The target is a DUF2000 domain-containing protein from Xenorhabdus. Its binding site combines strand and loop residues with a helix and the tail that follows it.

Target sequence: MNDKKCVLVIDKDLPLGVIANTVAVLTLSLGKAHPELVGNNIKNRDGGEHLGITRIPIPILAGTAREIKEIRAQLQSHVTLIDFSNLAKSTKSYEDYSNMLEAASEDSIEYLGIAVYGDKKIIIKQTGNMKLIR

Starting minibinder, 70 residues: MTLKELKKKYADTLANYIEVAQDAAAAKKRNGPGKPNKEEMYYLDVLEDLAIVLEDLKQQIEKAIAQGLN

The predicted pose of the binder on its target:
């Protein structure tokens, strides 16, 4: 955990609701890929159960579409990387998204955001000076 | 990177650090004394990253000066 880093990089020019949805979709996939990031369920004083939540900070960084695409290219083979693209956003079903993505050239894809998790040094090199979403 | 570009990146990163430090201070005021809560840790995590980047840029600037780069 201490040698690992998690960040999201989201296109800062998106509407607030789109930013929020993009974050939600990326963190859902991250939790599936790395379920150890989610803590145990907890009972409160009255015995009510609260389902586990993240064990780690997840900074949400502001980038441009160009920066996100470059960071993805640099990190994809080195860390866990989840992307959410214009293709994912625009399609009506997962099957439609799958078909569109299979037909797409990598160069044509534009990303609304990415989530990255892995080696701290590699991730900080690419993202460590970026501004938080505000 | 040129020395001019390195110095600009350092200045921009420092401005970012200051902004996040203000966020952390505000979160600390809301939380009170003691160990950081999750709101504070969100900002402290970013400050750690920015500090690492600032130190790296400082070293790059020093190296560029020693090499006579502009």
């Amino acid at each position: 955990m201490n040698d690992k880093k998690c960040v999201l990089v989201i296109d800062k020019d998106l509407p607030l609701g789109v930013i929020a949805n993009t974050v939600a979709v990326l963190t859902l996939s991250l939790g599936k890929a790395h379920p150890e990031l989610v803590g145990n369920n907890i009972k409160n004083r009255d015995g009510g159960e609260h389902l586990g939540i993240t064990r780690i900070p997840i900074p949400i960084l502001a980038g441009t579409a160009r920066e996100i695409k470059e960071i993805r290219a640099q990190l994809q083979s080195h860390v866990t990387l989840i992307d959410f693209s214009n293709l994912a956003k625009s399609t009506k079903s997962y099957e439609d998204y799958s078909n569109m993505l299979e037909a797409a050239s990598e160069d044509s894809i534009e990303y609304l955001g990415i989530a990255v998790y892995g080696d701290k040094k590699i991730i900080i090199k690419q993202t460590g000076n970026m501004k938080l979403i505000r | 990177m040129t020395l001019k570009e390195l110095k600009k990146k350092y200045a921009d990163t420092l401005a970012n650090y200051i902004e996040v430090a203000q966020d952390a201070a505000a979160a600390k005021k809301r939380n009170g004394p003691g160990k950081p809560n999750k709101e504070e840790m969100y900002y402290l995590d970013v400050l750690e990253d920015l500090a690492i980047v600032l130190e790296d840029l400082k070293q790059q600037i020093e190296k560029a000066i020693a090499q006579g780069l502009n």

Binder helix 1 runs along the target's tail, from Asn129 to Arg134. Helix 2 covers the target's nonpolar Pro59, Leu132 and Ile124 and reaches its Lys5 and Lys120. The structures and binding effects described here, however plausible, are computed rather than measured.

## Mutant 1

Binder Tyr42 hydrogen-bonds to the target's Ile60 backbone, Ile52 rests on target Ile124, and Val53 on target Gly128 and Asn129. What does Y42F/I52H/V53A do?

The mutant ranks about the same, so the parent sequence stays. Phe42 loses the bond but still covers target Pro59 and Leu132, while His52 and Ala53 make less contact. These losses appear tolerable together.

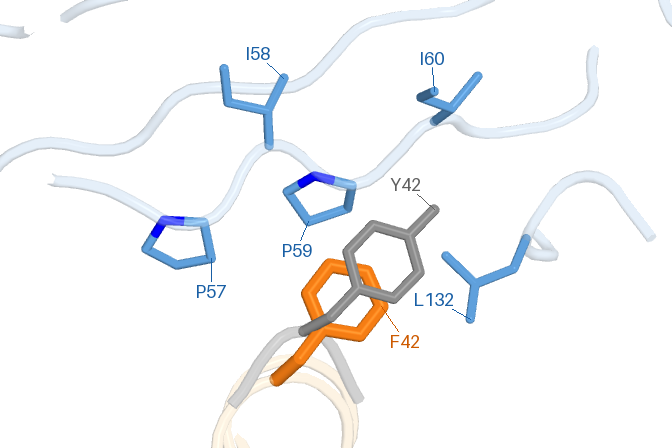
Y42F beside target Pro59 and Ile60, with the old side chain gray, the new one orange and target residues blue. Here and below, any dashes link polar atoms that lie close in one sampled model; the text goes by what most predictions agree on, which may be fewer bonds.

## Mutant 2

Binder Asp45 and Asp49 both form salt bridges with target Lys5, while Asn70 has no steady contact. How does D45S/D49S/N70Q fare?

The modelled interaction gets stronger, and this becomes the parent sequence. Both serines hydrogen-bond to target Lys5, Ser45 through its backbone, and binder Glu48 takes over the salt bridge. One acid may be enough for that lysine.

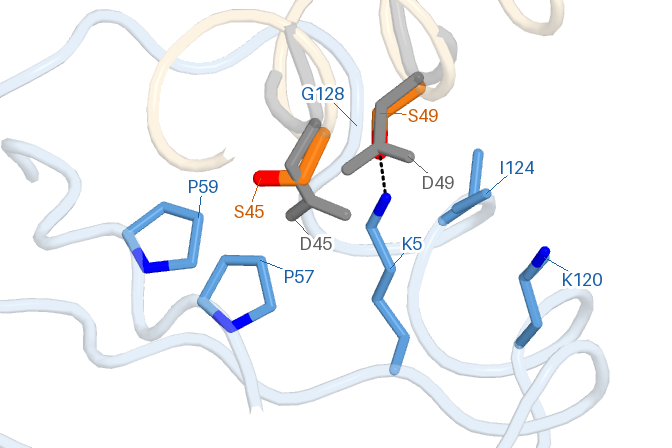
D45S and D49S near target Lys5, Pro57 and Ile124.

## Mutant 3

Binder Glu19 pairs with target Arg134, Ser45 bonds to target Lys5, and Leu50 leans on target Asn129. What follows from E19Q/S45P/L50Q?

It ranks worse. Gln50 gains bonds to the target's backbone, but Gln19 loses the salt bridge and Pro45 the bond to the lysine. Proline may also strain helix 2.

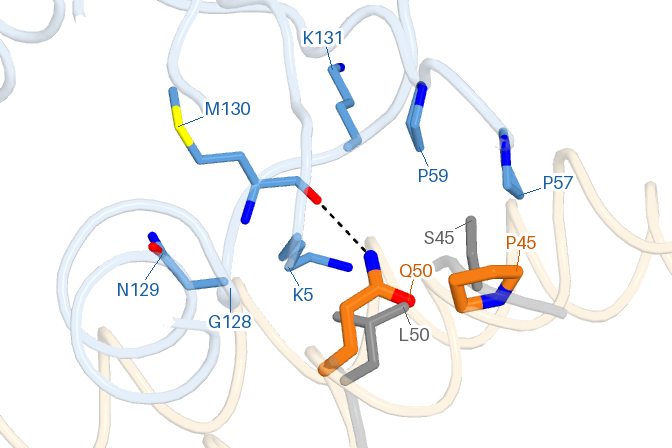
L50Q and S45P with target Lys5, Gly128 and Met130.

## Mutant 4

Binder Thr13 grazes target Asn129, Glu19 pairs with target Arg134, and Tyr42 lies against target Ile58, Pro59 and Leu132. What about T13F/E19L/Y42H?

This mutant ranks far worse and cannot be placed reliably on the target. Losing a salt bridge while altering the tyrosine's packing may be responsible, but there are no contacts to confirm it.

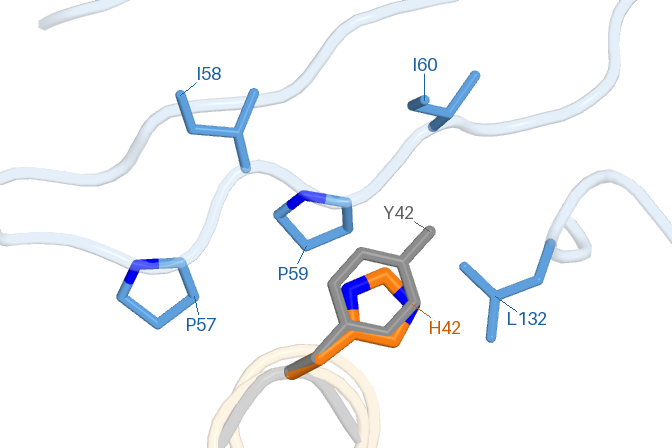
Y42H with target Ile58, Pro59 and Leu132.

## Mutant 5

Binder Lys9 brushes target Asn129, and Asp23 pairs with target Arg134. Does K9T/D23E make a difference?

Predicted affinity is essentially unchanged, and the edits are not kept. Thr9 remains peripheral and Glu23 preserves the salt bridge, suggesting that either acid serves here.

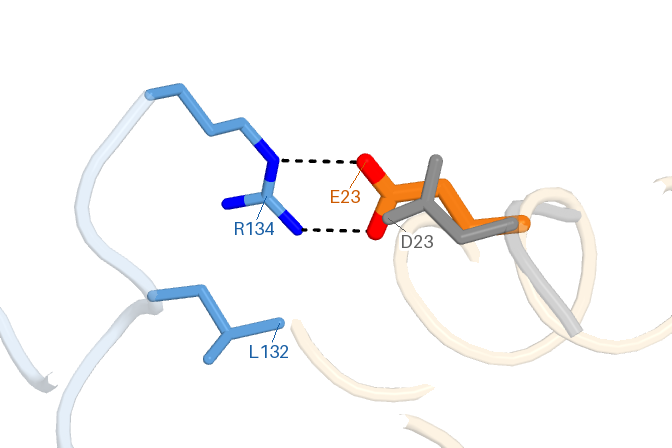
D23E beside target Leu132 and Arg134.

## Mutant 6

Binder Asn16 hydrogen-bonds to the target backbone at Asn129 and Met130, between the binder's peripheral Lys9 and salt-bridging Glu19. Where does K9T/N16D/E19Q lead?

The modelled interaction gets weaker. Asp16 loses both bonds, probably because it lacks asparagine's amide donor, and Gln19 has no charge to pair with target Arg134.

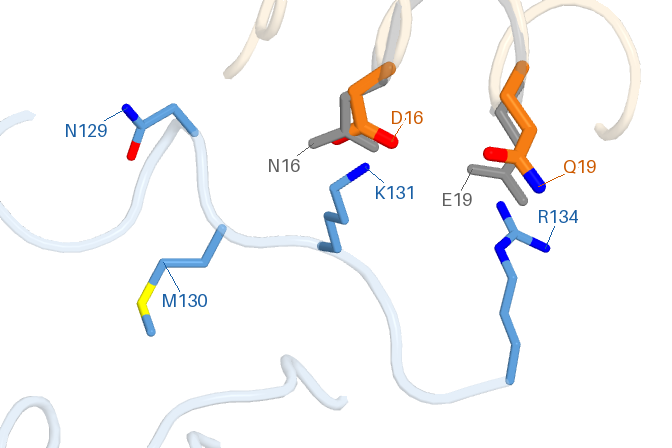
N16D and E19Q along target Asn129, Met130 and Arg134.

## Mutant 7

Binder Lys38 skims the target loop around Thr54, and Val53 sits on target Gly128 and Asn129. How does K38D/V53L compare?

It is expected to reduce affinity greatly. Asp38 makes no lasting contact. Leu53 reaches target Ile124, but binder Ser49 and Leu50 lose packing on the tail, so leucine's shape may disturb its neighbours.

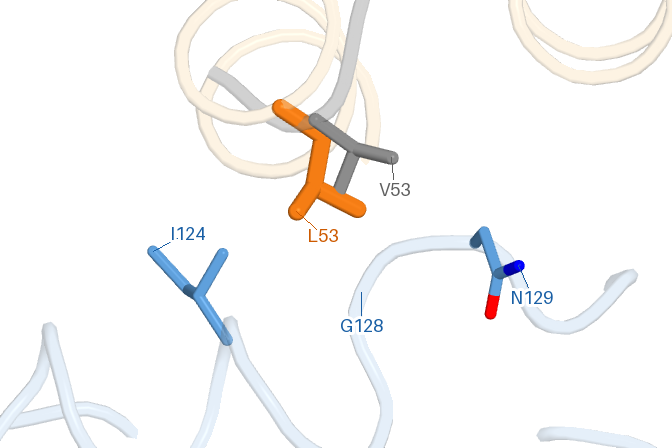
V53L against target Ile124, Gly128 and Asn129.

## Mutant 8

Binder Leu50 and Val53 both meet target Asn129, which Lys9 only grazes. What happens with K9R/L50V/V53L?

The mutant ranks far worse. Leu53 keeps its contacts, but Val50 scarcely reaches the target and binder Asn16 loses a backbone bond. The fit along the tail seems disturbed again, though no single edit can be blamed.

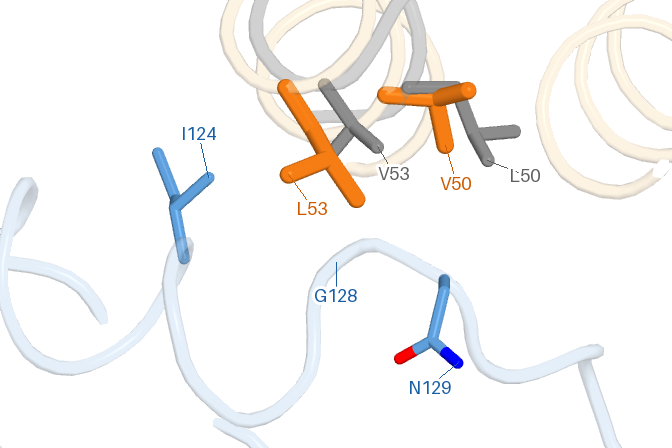
V53L and L50V near target Gly128 and Asn129.

## Mutant 9

Binder Val46 touches target Pro59 and Leu132, while Val53 covers target Gly128 and Asn129. What comes of V46H/V53F?

The pair is expected to enhance affinity and joins the parent sequence. His46 keeps valine's contacts, adds target Leu61 and Gly128, and hydrogen-bonds to the target's Met130 backbone. Phe53 extends to target Ile124. The rings probably fill space that the valines leave open, although their separate contributions are unknown.

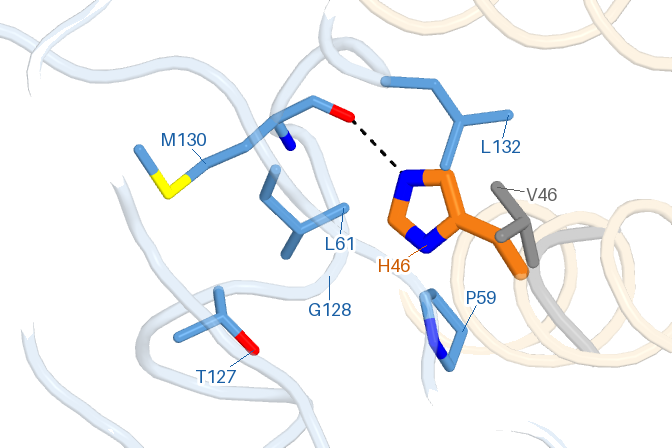
V46H among target Pro59, Leu61, Met130 and Leu132.

## Mutant 10

Binder Asn16 and His46 now both bond to the target's Met130 backbone. What is the effect of N16H/H46M?

The modelled interaction gets much weaker. Met46 retains nonpolar packing without the bond, and His16 holds target Met130 but releases Asn129. Filling the space is apparently not enough.

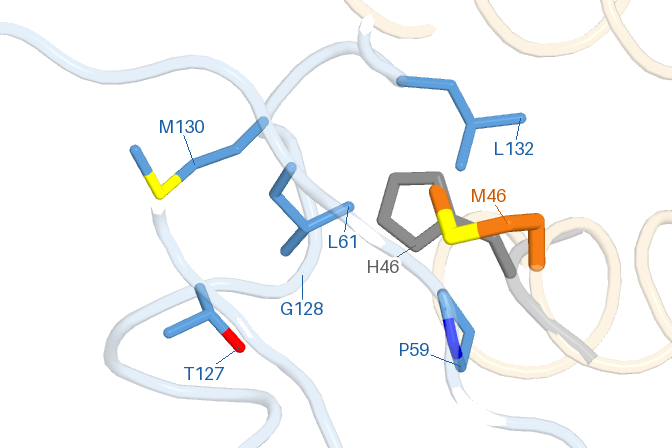
H46M with target Leu61, Met130 and Leu132.

## Mutant 11

Binder Asp23 pairs with target Arg134, Glu48 with target Lys5 and Lys120, and Tyr42 spans target Ile58, Pro59 and Leu132. How does D23W/Y42V/E48K rank?

It ranks worse. Trp23 lies against target Leu132 and Arg134, but those salt bridges vanish, as does binder Glu19's, and Val42 reaches only target Pro59. The target's lysines probably repel the new Lys48.

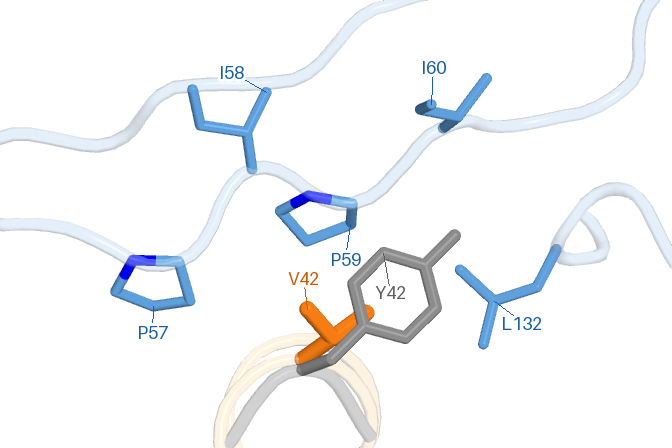
Y42V near target Pro59 and Leu132.

## Mutant 12

Binder Asp23, His46 and Ser49 make polar contacts with target Arg134, Met130 and Lys5, respectively. What does D23L/H46L/S49H bring?

A large drop in affinity is predicted, and no dependable binding arrangement emerges. The leucines cannot supply those polar contacts, and His49 may be too bulky, but this is inference from chemistry alone.

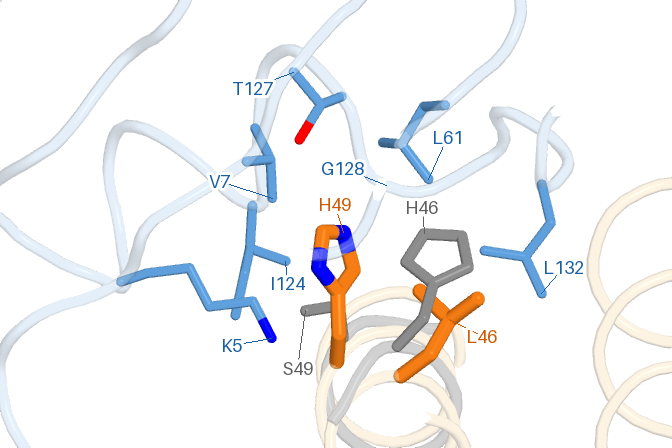
H46L and S49H with target Lys5, Leu61 and Ile124.

## Mutant 13

Binder Lys38 grazes target Thr54, His46 nestles by target Leu61 and Met130, and Phe53 reaches target Ile124. What results from K38F/H46A/F53T?

The modelled interaction weakens. Phe38 gains loop contacts and Thr53 bonds to the target's Gly128 backbone, but Ala46 touches only target Leu132. The gains seem too small to replace the two lost rings.

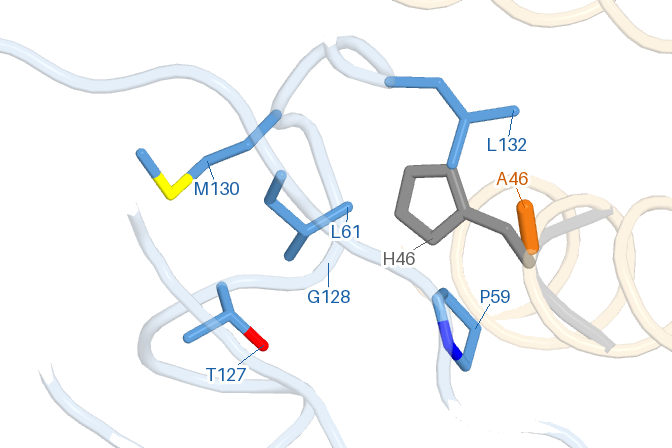
H46A beside target Leu61, Met130 and Leu132.

## Mutant 14

Binder Ser49 bonds to target Lys5 and touches Ile124, while Lys38 hardly meets target Thr54. How does K38I/S49Q turn out?

It ranks far worse. Ile38 finds no steady partner. Gln49 adds bonds to target Thr127, yet binder His46 loses packing and Glu48 its bridge to target Lys5. The longer side chain may crowd them.

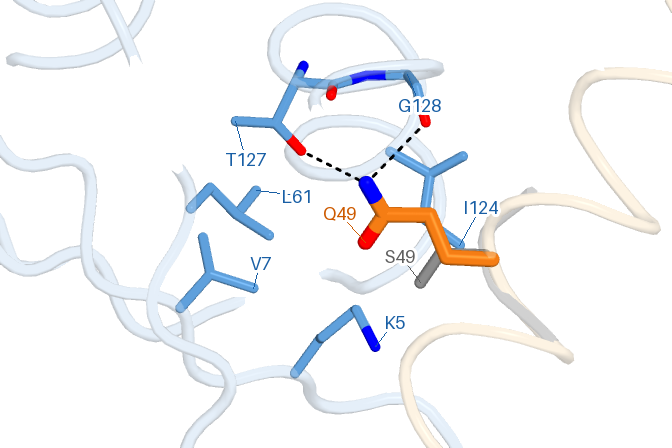
S49Q among target Lys5, Ile124 and Thr127.

## Mutant 15

Binder Glu19, Leu50 and Phe53 contact target Arg134, Asn129 and Ile124, respectively. What if E19D/L50S/F53T shortens all three?

This is expected to reduce affinity. Ser50 bonds to the target's Gly128 backbone, but Asp19 loses the salt bridge and Thr53 misses target Ile124. Reach appears to matter.

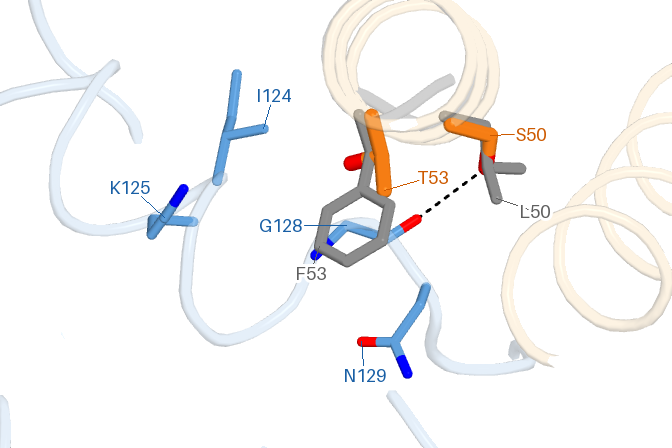
F53T and L50S near target Ile124, Gly128 and Asn129.

## Mutant 16

Binder Glu19 bridges to target Arg134, and Tyr42 bonds to the target's Ile60 backbone. Where does E19D/Y42W land?

It ranks worse than the parent sequence. Trp42 keeps much of the packing and bonds to the target's Ile58 backbone instead. Asp19 again falls short of a salt bridge, which may explain part of the loss.

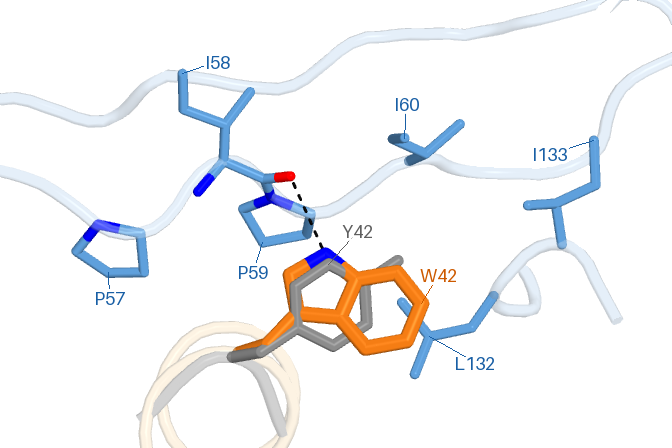
Y42W against target Ile58, Pro59 and Leu132.

## Mutant 17

Binder Tyr42 covers target Pro59, Ser45 bonds to target Lys5, and Leu50 meets target Asn129. What does Y42A/S45N/L50F change?

The modelled interaction becomes far weaker. Phe50 rests on the tail, but Ala42 loses contact and Asn45 only brushes its partners, probably leaving this end of helix 2 poorly anchored.

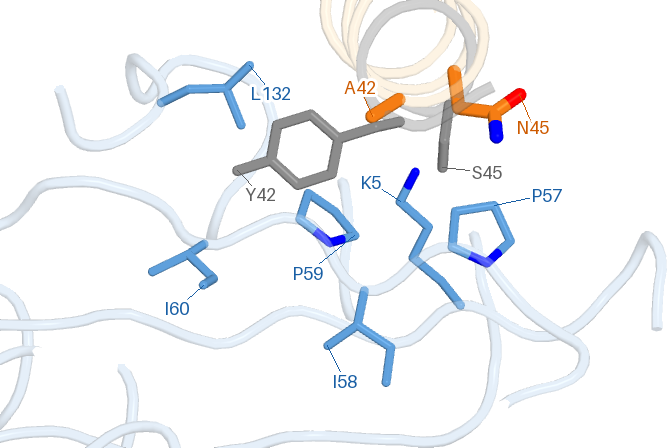
Y42A and S45N with target Lys5, Pro57 and Pro59.

## Mutant 18

Binder Asn16 bonds to the backbone of the target's tail, and Tyr42 to that of target Ile60. How does N16G/Y42E perform?

It is expected to reduce affinity sharply. Gly16 has no lasting contact and may loosen helix 1. Glu42 bonds to the target's Ile58 backbone but gives up its nonpolar Pro59 and Leu132.

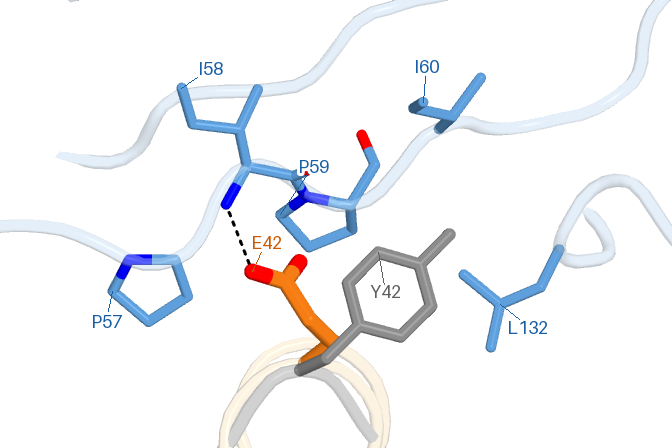
Y42E beside target Pro57, Ile58 and Pro59.

## Mutant 19

Binder Leu50 rests against target Asn129, which Lys9 just skims. What happens with K9Q/L50W?

The mutant ranks far worse. Trp50 packs more widely and bonds to the target's Met130 backbone, while binder Asn16 loses both backbone bonds. The large ring probably displaces a more useful interaction.

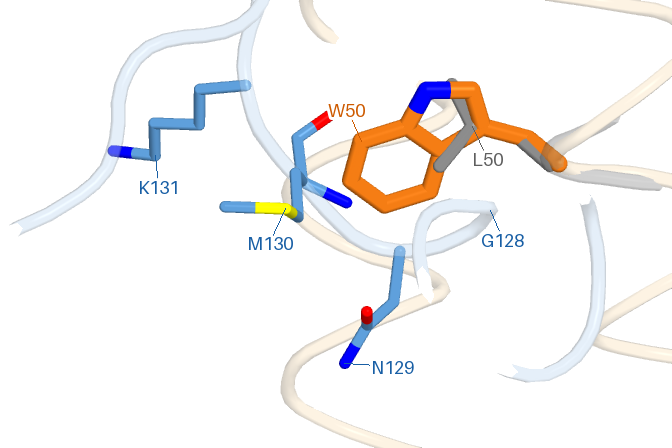
L50W along target Gly128, Asn129 and Met130.

## What the target wants

The best design is mutant 9, which carries D45S/V46H/D49S/V53F/N70Q and ranks far better than the start, with a confidently predicted interface.

Its sequence: MTLKELKKKYADTLANYIEVAQDAAAAKKRNGPGKPNKEEMYYLSHLESLAIFLEDLKQQIEKAIAQGLQ

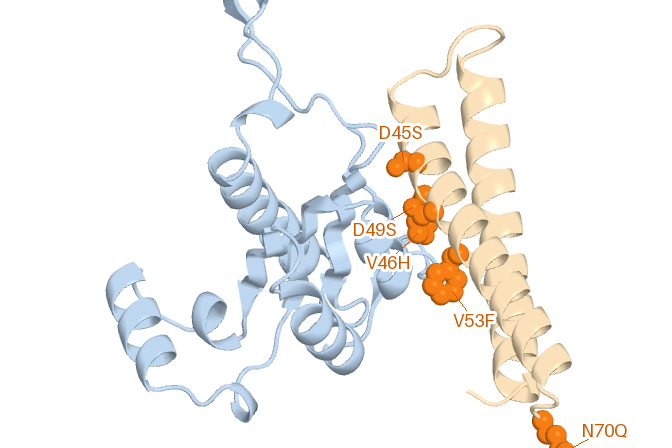
The final complex, with the target pale blue, the binder pale orange and side chains that differ from the start as orange spheres.

The predictions favor a binder that hydrogen-bonds to the target's exposed backbone while covering the nonpolar residues beside it. Binder Asn16 and His46 supply an amide and a polar ring for the tail. Position 42 suits a large aromatic over target Pro59 and Leu132, with tyrosine's hydroxyl apparently optional. Binder Leu50 and Phe53 cover the region where the target's helix ends.

Around this core, they favor acids at binder positions 19 and 23 for target Arg134, with glutamate's reach at 19. Binder Glu48 serves the target's lysines, flanked by small serines at 45 and 49.

They disfavor removing those charges, replacing binder Asn16, His46 or Leu50, enlarging position 49, or placing leucine at 53. Because edits come in groups, these preferences are inferences, but new contacts repeatedly fail to help when established ones are lost alongside them.